# Side-chain changes in a nanobody against a CASTOR ACT domain protein

The target was a CASTOR ACT domain-containing protein from Sutterellaceae. The site lay mainly along its C-terminal helix and strand, with neighbouring residues from near the N-terminus.

Target sequence: MTNALKIETFPYYFAIAKIRNPASINWKSPFVFVGKTDDELSLVALESEGPSDAYPVDRGYRMMRVAGTLDMSLTGILARISKVLADEEIPIFAVSTYNTDYILVKSHTFRNAIQALSRAGYLVSNEIS

Starting nanobody (VHH): QVQLQESGGGLVQPGGSLRLSCAASGSTDGIYDMGWYRQAPGKQRELVAAINSFGNTLYADSVKGRFTISRDNAKNTVYLQMNSLKPEDTAVYYCTAESFDSPGPYWGQGTQVTVSS

Structure prediction before any mutation:
Amino acid sequence: MTNALKIETFPYYFAIAKIRNPASINWKSPFVFVGKTDDELSLVALESEGPSDAYPVDRGYRMMRVAGTLDMSLTGILARISKVLADEEIPIFAVSTYNTDYILVKSHTFRNAIQALSRAGYLVSNEIS
Amino acid sequence: QVQLQESGGGLVQPGGSLRLSCAASGSTDGIYDMGWYRQAPGKQRELVAAINSFGNTLYADSVKGRFTISRDNAKNTVYLQMNSLKPEDTAVYYCTAESFDSPGPYWGQGTQVTVSS
């Protein structure tokens, strides 16, 4: 029996932005991804929760997540998903957490992304409750 | 909008079989994934099986080898063949559908499956 890997989607729009003040981040949000480097403070957040000090801001993203908790020894999962989307010329923004990989695409590419992933053998479904 | 109607539930002895059906009606053109969840009293709802329009399937470990999901895309209907039923399979079974036209899944009203020991 072969199980397809499940990809979860969410009924939200996300923005990717640079911000100046970490105090403006809404840590009560269910989705906050922060990249702090020597060069920038980057935020991925719900589009409705973007801080007023954010610039530049790239809006209109939909998010997908690889379902479950990925074993750290697993290889190539993000690479395979990225390849499927790249073959359809769909730009992505990817974020990995301890548990799993998240992939963001522009909302106007979302239907095509779901179709491509479904054709490639993934189950794509909204996160329930 | 999509409406889902489950059928085929009932009472069955352990080791028996049931076949569940779920027909989608309404604006069905955008449906890409269909599936079954179940919920026993006092337990969390869990995925049983799912199938996409290309025939790729996913099963919960507890039902692998015993349950088979299938779909008829022309009829917008998904089926769950449940063999070798156990008392632990007793639950309300809910049909779901995912559509490009809605941000959330559609749910059926549920059908009761009872496996008497």

Numbering runs sequentially along each chain and follows no antibody scheme. The structures and binding effects are plausible, but all were computed and none was measured. Each variant was built on and compared with the reference, the best design up to that point.

## Leu58Trp

Leu58Trp, in CDR2, left predicted affinity essentially unchanged. Leucine lay against target Asn3 and Lys6. Tryptophan kept Asn3 and reached Leu123, while binder Leu47 took up Lys6, so contacts were redistributed without evident benefit.

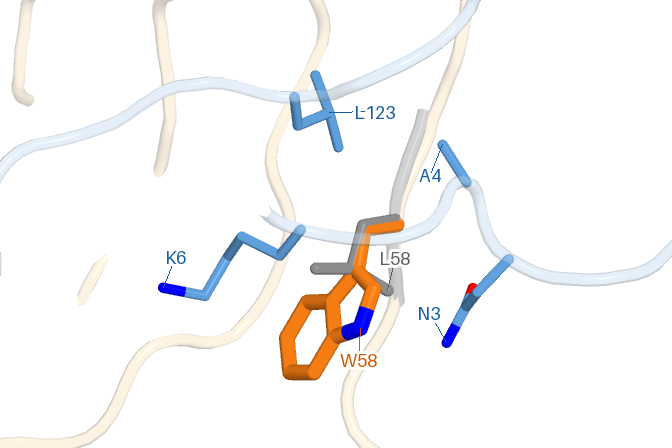
Leu58Trp near target Asn3, Ala4, Lys6 and Leu123, with the old side chain gray, the new one orange and target residues blue. These views use one predicted model apiece and draw its polar contacts as dashes; the text goes by what most predictions agree on, which may be fewer bonds.

## Phe100Glu

Phe100Glu, in CDR3, was predicted to impair binding severely. The phenyl ring had rested on Arg111, Ile114 and Gln115 of the target helix, and the variant could not be placed reliably. Despite the nearby arginine, a carboxylate was probably a poor substitute for that nonpolar surface.

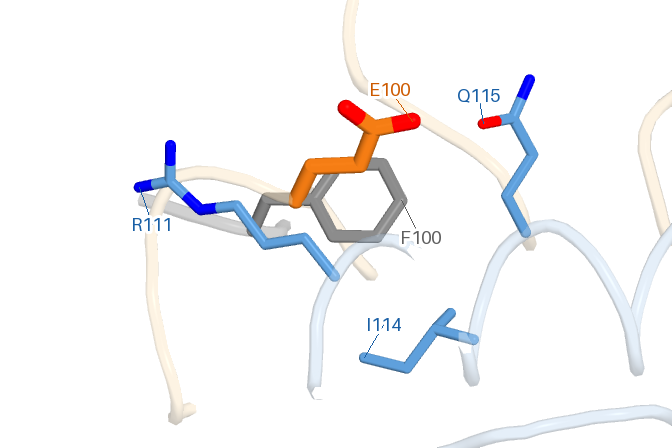
Phe100Glu with target Arg111, Ile114 and Gln115.

## Phe54Arg and Phe100Tyr

Combining Phe54Arg in CDR2 with Phe100Tyr gave a large predicted loss. Both rings had lain on the helix, Phe54 against target Ser118 and Arg119, and no dependable binding geometry emerged. Repulsion from Arg119 or an awkwardly buried hydroxyl could have been responsible.

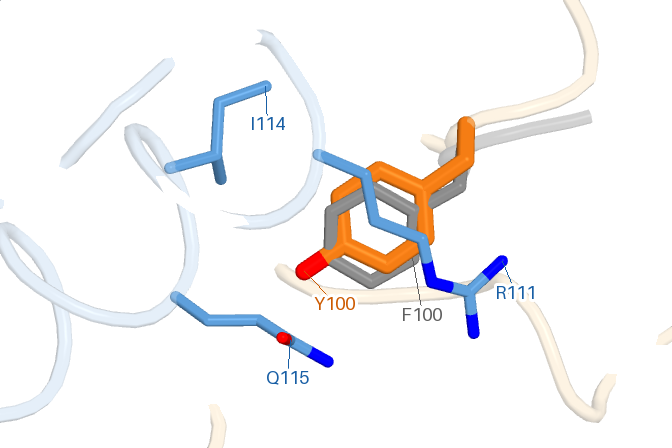
Phe100Tyr, overlaid on the earlier design's pose, with target Arg111, Ile114 and Gln115.

## Asp33Asn

With Asp33Asn, in CDR1, predicted affinity increased greatly. Both side chains hydrogen-bonded to the backbone of target Val124, and binder Glu98 gained a hydrogen bond to target Ser125. A neutral amide, able to donate as well as accept, probably suited this strand better than a carboxylate of the same size. This variant became the reference.

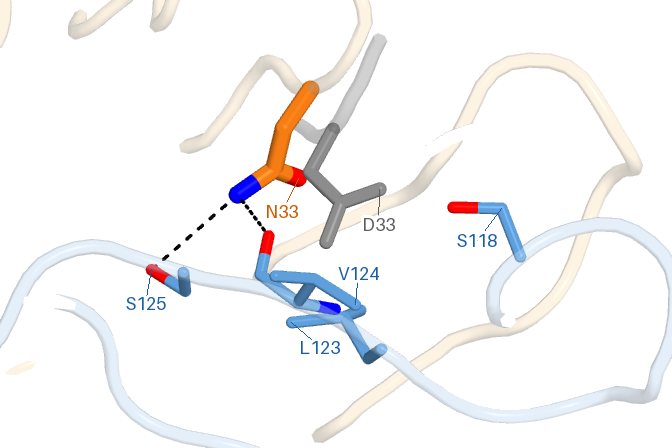
Asp33Asn with target Ser118, Leu123, Val124 and Ser125.

## Tyr59Phe

Tyr59Phe, in CDR2, was predicted to bind about as well as the reference. Either ring touched target Met1, and the backbone hydrogen bond to Asn3 persisted, so the hydroxyl appeared dispensable. Tyrosine was retained.

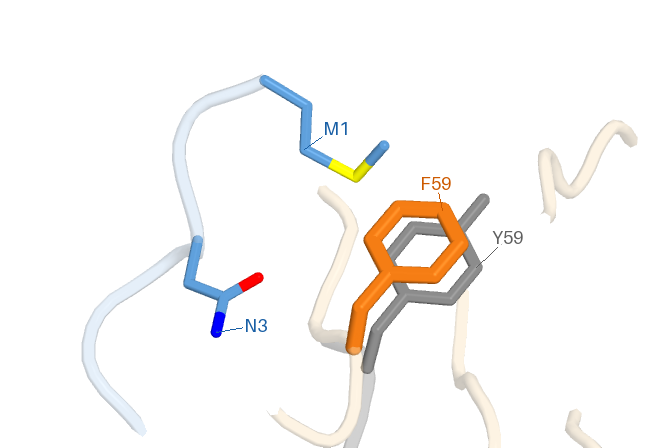
Tyr59Phe with target Met1 and Asn3.

## Phe54Tyr and Thr57Leu

The CDR2 pair Phe54Tyr and Thr57Leu brought neither a predicted gain nor a loss. Tyrosine covered target Ser118 and Arg119 as phenylalanine had. Leucine preserved the main-chain hydrogen bond with target Ala4 and picked up Met1, which binder Tyr59 released. Neither change was kept.

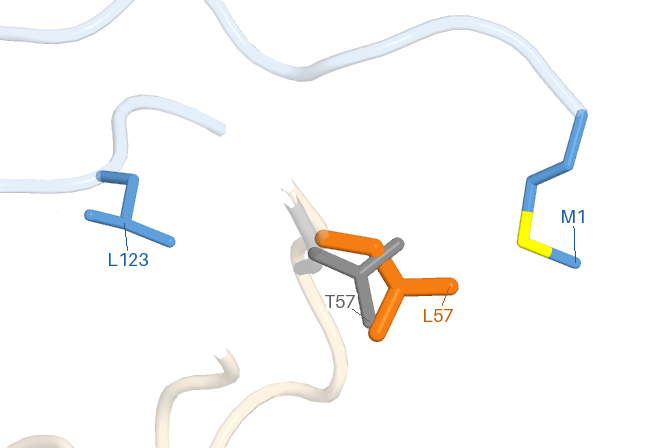
Thr57Leu with target Met1 and Leu123.

## Gly104Ser

Predicted affinity held steady with Gly104Ser, in CDR3. Glycine only grazed target Asn126, and serine added a similarly faint contact with Pro11, while binder Tyr59 lost Met1. Glycine stayed in the reference.

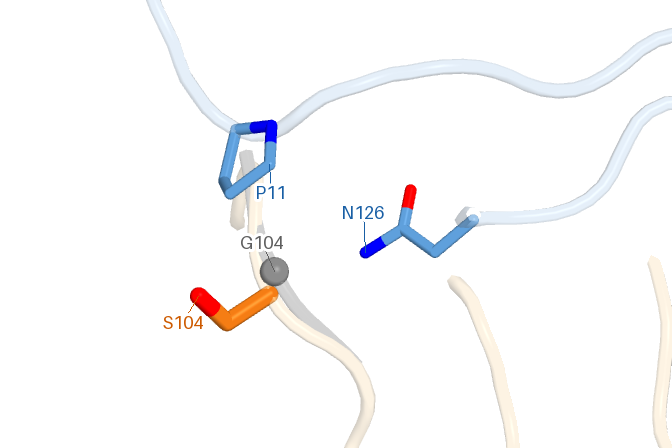
Gly104Ser with target Pro11 and Asn126.

## Ile51Pro

Ile51Pro, in CDR2, was predicted to bind far more weakly. Isoleucine had hardly met target Leu123, so lost contact does little to explain why the modelled complex became unreliable. Proline lacks a backbone NH and may have distorted the strand leading into the loop.

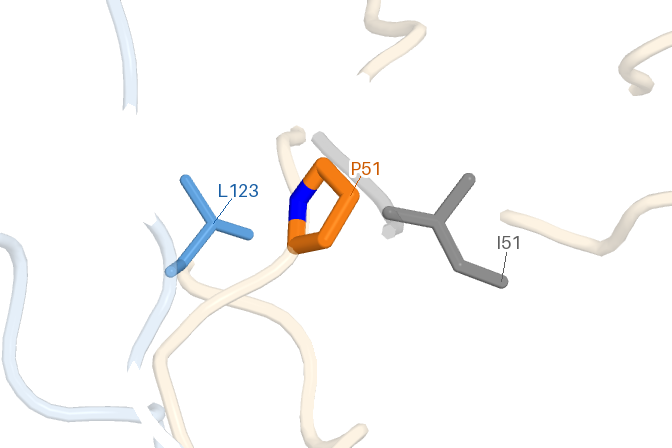
Ile51Pro, superimposed on the earlier design's pose, with target Leu123.

## Tyr32Ile

Tyr32Ile, in CDR1, made little difference to predicted binding and was not adopted. Tyrosine leaned on target Ile114, whereas isoleucine only brushed Ile114 and Val124. Binder Ala50 also lost target Leu123, but a new hydrogen bond from the backbone of binder Ser102 to target Asn126 may have compensated.

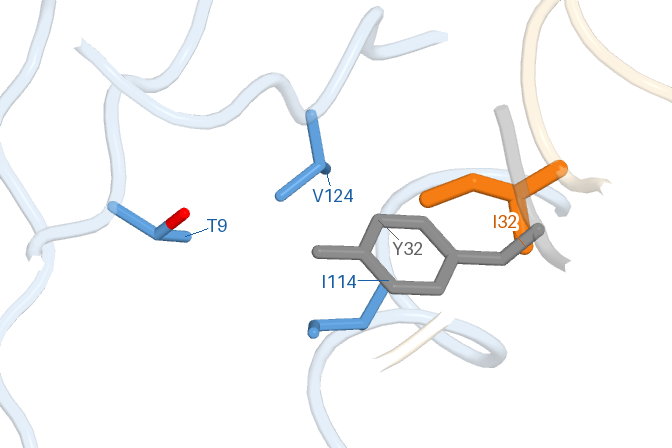
Tyr32Ile with target Thr9, Ile114 and Val124.

## Asn33Trp

Asn33Trp caused a large predicted loss. The indole settled against target Leu123 and Ser125, but the hydrogen bond to the Val124 backbone disappeared, as did that between binder Glu98 and Ser125. Bulk apparently could not replace a compact polar group here.

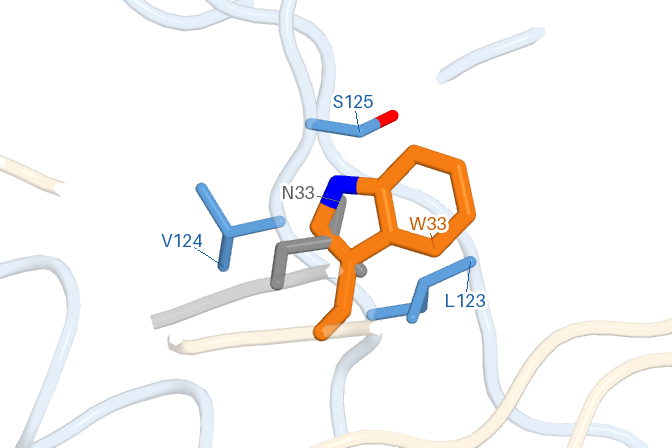
Asn33Trp with target Leu123, Val124 and Ser125.

## Asn33Trp and Phe100Gln

Asn33Trp together with Phe100Gln was predicted to bind much worse. The pair removed the amide that bonded to target Val124 and the ring on the helix, leaving no trustworthy model of the complex. Tryptophan alone had already been costly, so glutamine's share was unclear.

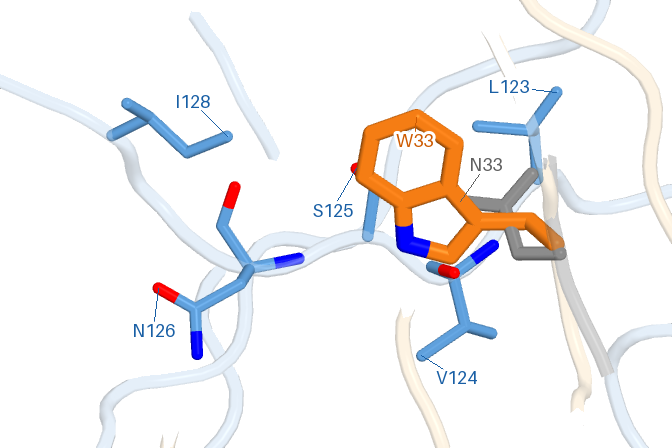
Asn33Trp, laid onto the earlier design's pose, with target Leu123, Val124, Ser125, Asn126 and Ile128.

## Pro103Leu

Pro103Leu, in CDR3, was predicted to improve binding. In the reference, proline's contribution was a backbone hydrogen bond to target Asn126. Leucine kept it and extended onto Pro11, Tyr13 and Arg62, probably burying more nonpolar surface. The new reference carried both Asn33 and Leu103.

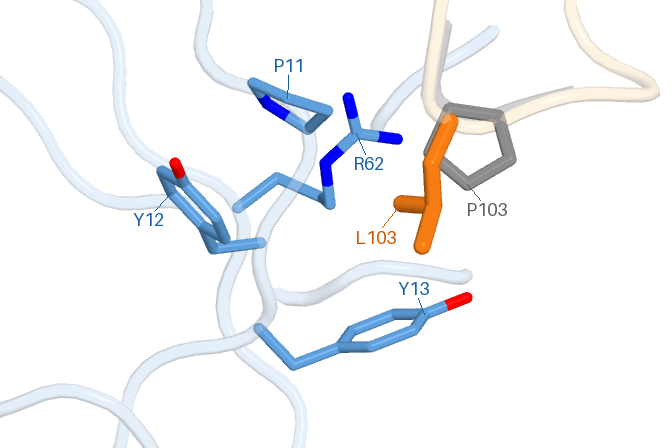
Pro103Leu with target Pro11, Tyr12, Tyr13 and Arg62.

## Asn52Leu and Phe54Tyr

Predicted affinity decreased sharply with Asn52Leu and Phe54Tyr, both in CDR2, and the variant's placement was uncertain. Asn52 had hydrogen-bonded to the backbone of target Tyr122, which a leucine side chain cannot do. Since Tyr54 had been tolerated against target Ser118 and Arg119, leucine was the likelier cause, though it was never tried alone.

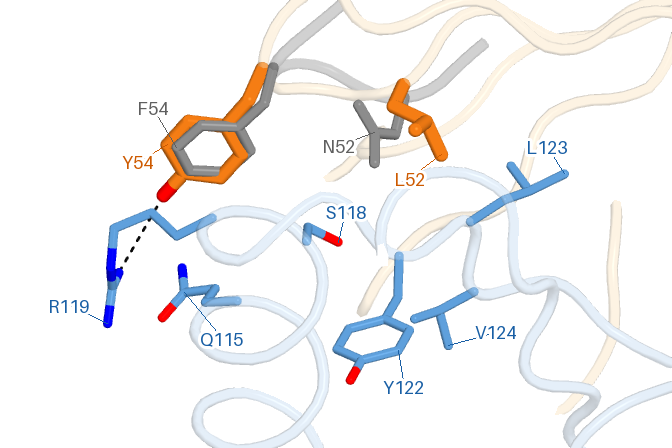
Asn52Leu and Phe54Tyr with target Gln115, Ser118, Arg119, Tyr122, Leu123 and Val124.

## Asn33Glu and Asn56Asp

Asn33Glu with the CDR2 change Asn56Asp was predicted to impair binding heavily. Asn33 had bonded to the target's backbone at Val124, and Asn56 to that at Ser118 while touching Gly121. No credible complex was obtained. Carboxylates cannot donate hydrogen bonds to backbone carbonyls, which might have mattered at either position.

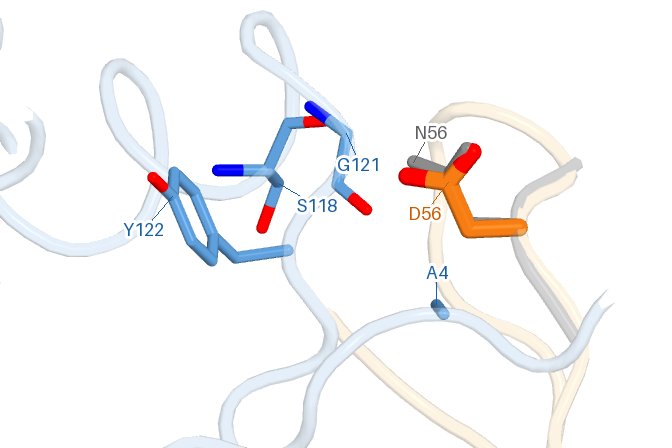
Asn56Asp, overlaid on the earlier design's pose, with target Ala4, Ser118, Gly121 and Tyr122.

## Glu98Asp and Gly104Arg

With Glu98Asp and Gly104Arg in CDR3, the nanobody was predicted to bind more tightly. The shorter acid kept glutamate's packing and hydrogen bonds with target Ser125 and Asn126, while arginine made firm contact with Pro11, which glycine had only skimmed.

Nearby, binder Tyr32 gained target Val124, Asn33 moved its hydrogen bond from the Val124 backbone to Ser125, and Leu103 lost its backbone bond to Asn126. The benefit could not be assigned to either change alone, and both entered the reference.

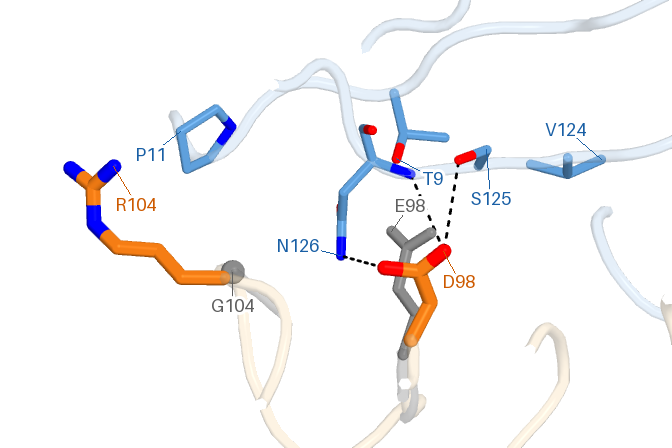
Glu98Asp and Gly104Arg with target Thr9, Pro11, Val124, Ser125 and Asn126.

## Asp29Pro

Asp29Pro, in CDR1, was neutral for predicted binding. Both residues made only marginal contact with target Arg111, consistent with a peripheral position, and aspartate was retained.

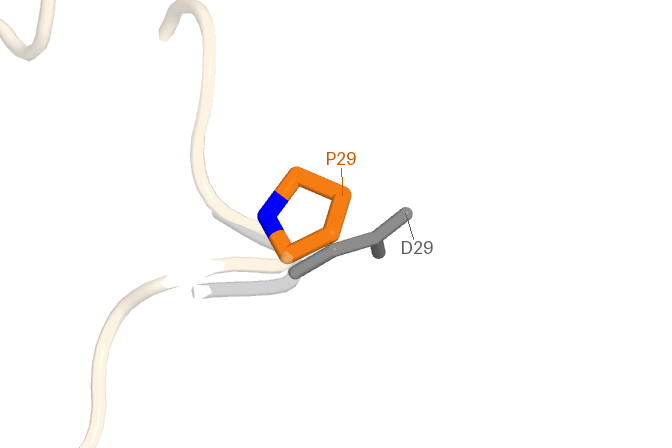
Asp29Pro, with no target residue near enough to be drawn.

## What this target wants from a binder

The best design combined Asp33Asn, Glu98Asp, Pro103Leu and Gly104Arg. It had a confidently modelled interface and was predicted to bind far better than the starting nanobody.

Final nanobody: QVQLQESGGGLVQPGGSLRLSCAASGSTDGIYNMGWYRQAPGKQRELVAAINSFGNTLYADSVKGRFTISRDNAKNTVYLQMNSLKPEDTAVYYCTADSFDSLRPYWGQGTQVTVSS

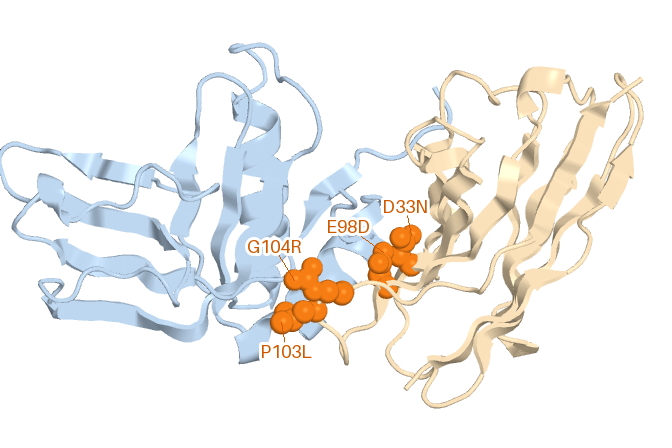
The final complex, with the target pale blue, the binder pale orange and side chains that differ from the start as orange spheres.

Along the target's C-terminal strand and the turn before it, the predictions favored compact hydrogen-bonding side chains. These were asparagine at binder position 33 beside Val124 and Ser125, an acid at 98 against Ser125 and Asn126 and, less certainly, asparagines at 52 and 56.

Around this polar centre they favored nonpolar packing: phenylalanine at binder position 100 and an aromatic ring at 54 on the helix, and leucine at 103 against target Pro11, Tyr13 and Arg62. Arg104 added contact with Pro11, though it was only tested alongside Asp98. Framework residues Tyr37 and Trp107 covered target Ile128 and were never varied.

Binder positions 29, 32, 57, 58 and 59 tolerated the replacements tried. The predictions argued against an acid or a bulky ring at 33, an acid at 100 and proline at 51. Leucine at 52, arginine at 54, aspartate at 56, and tyrosine or glutamine at 100 also warrant caution, although each appeared only in a pair.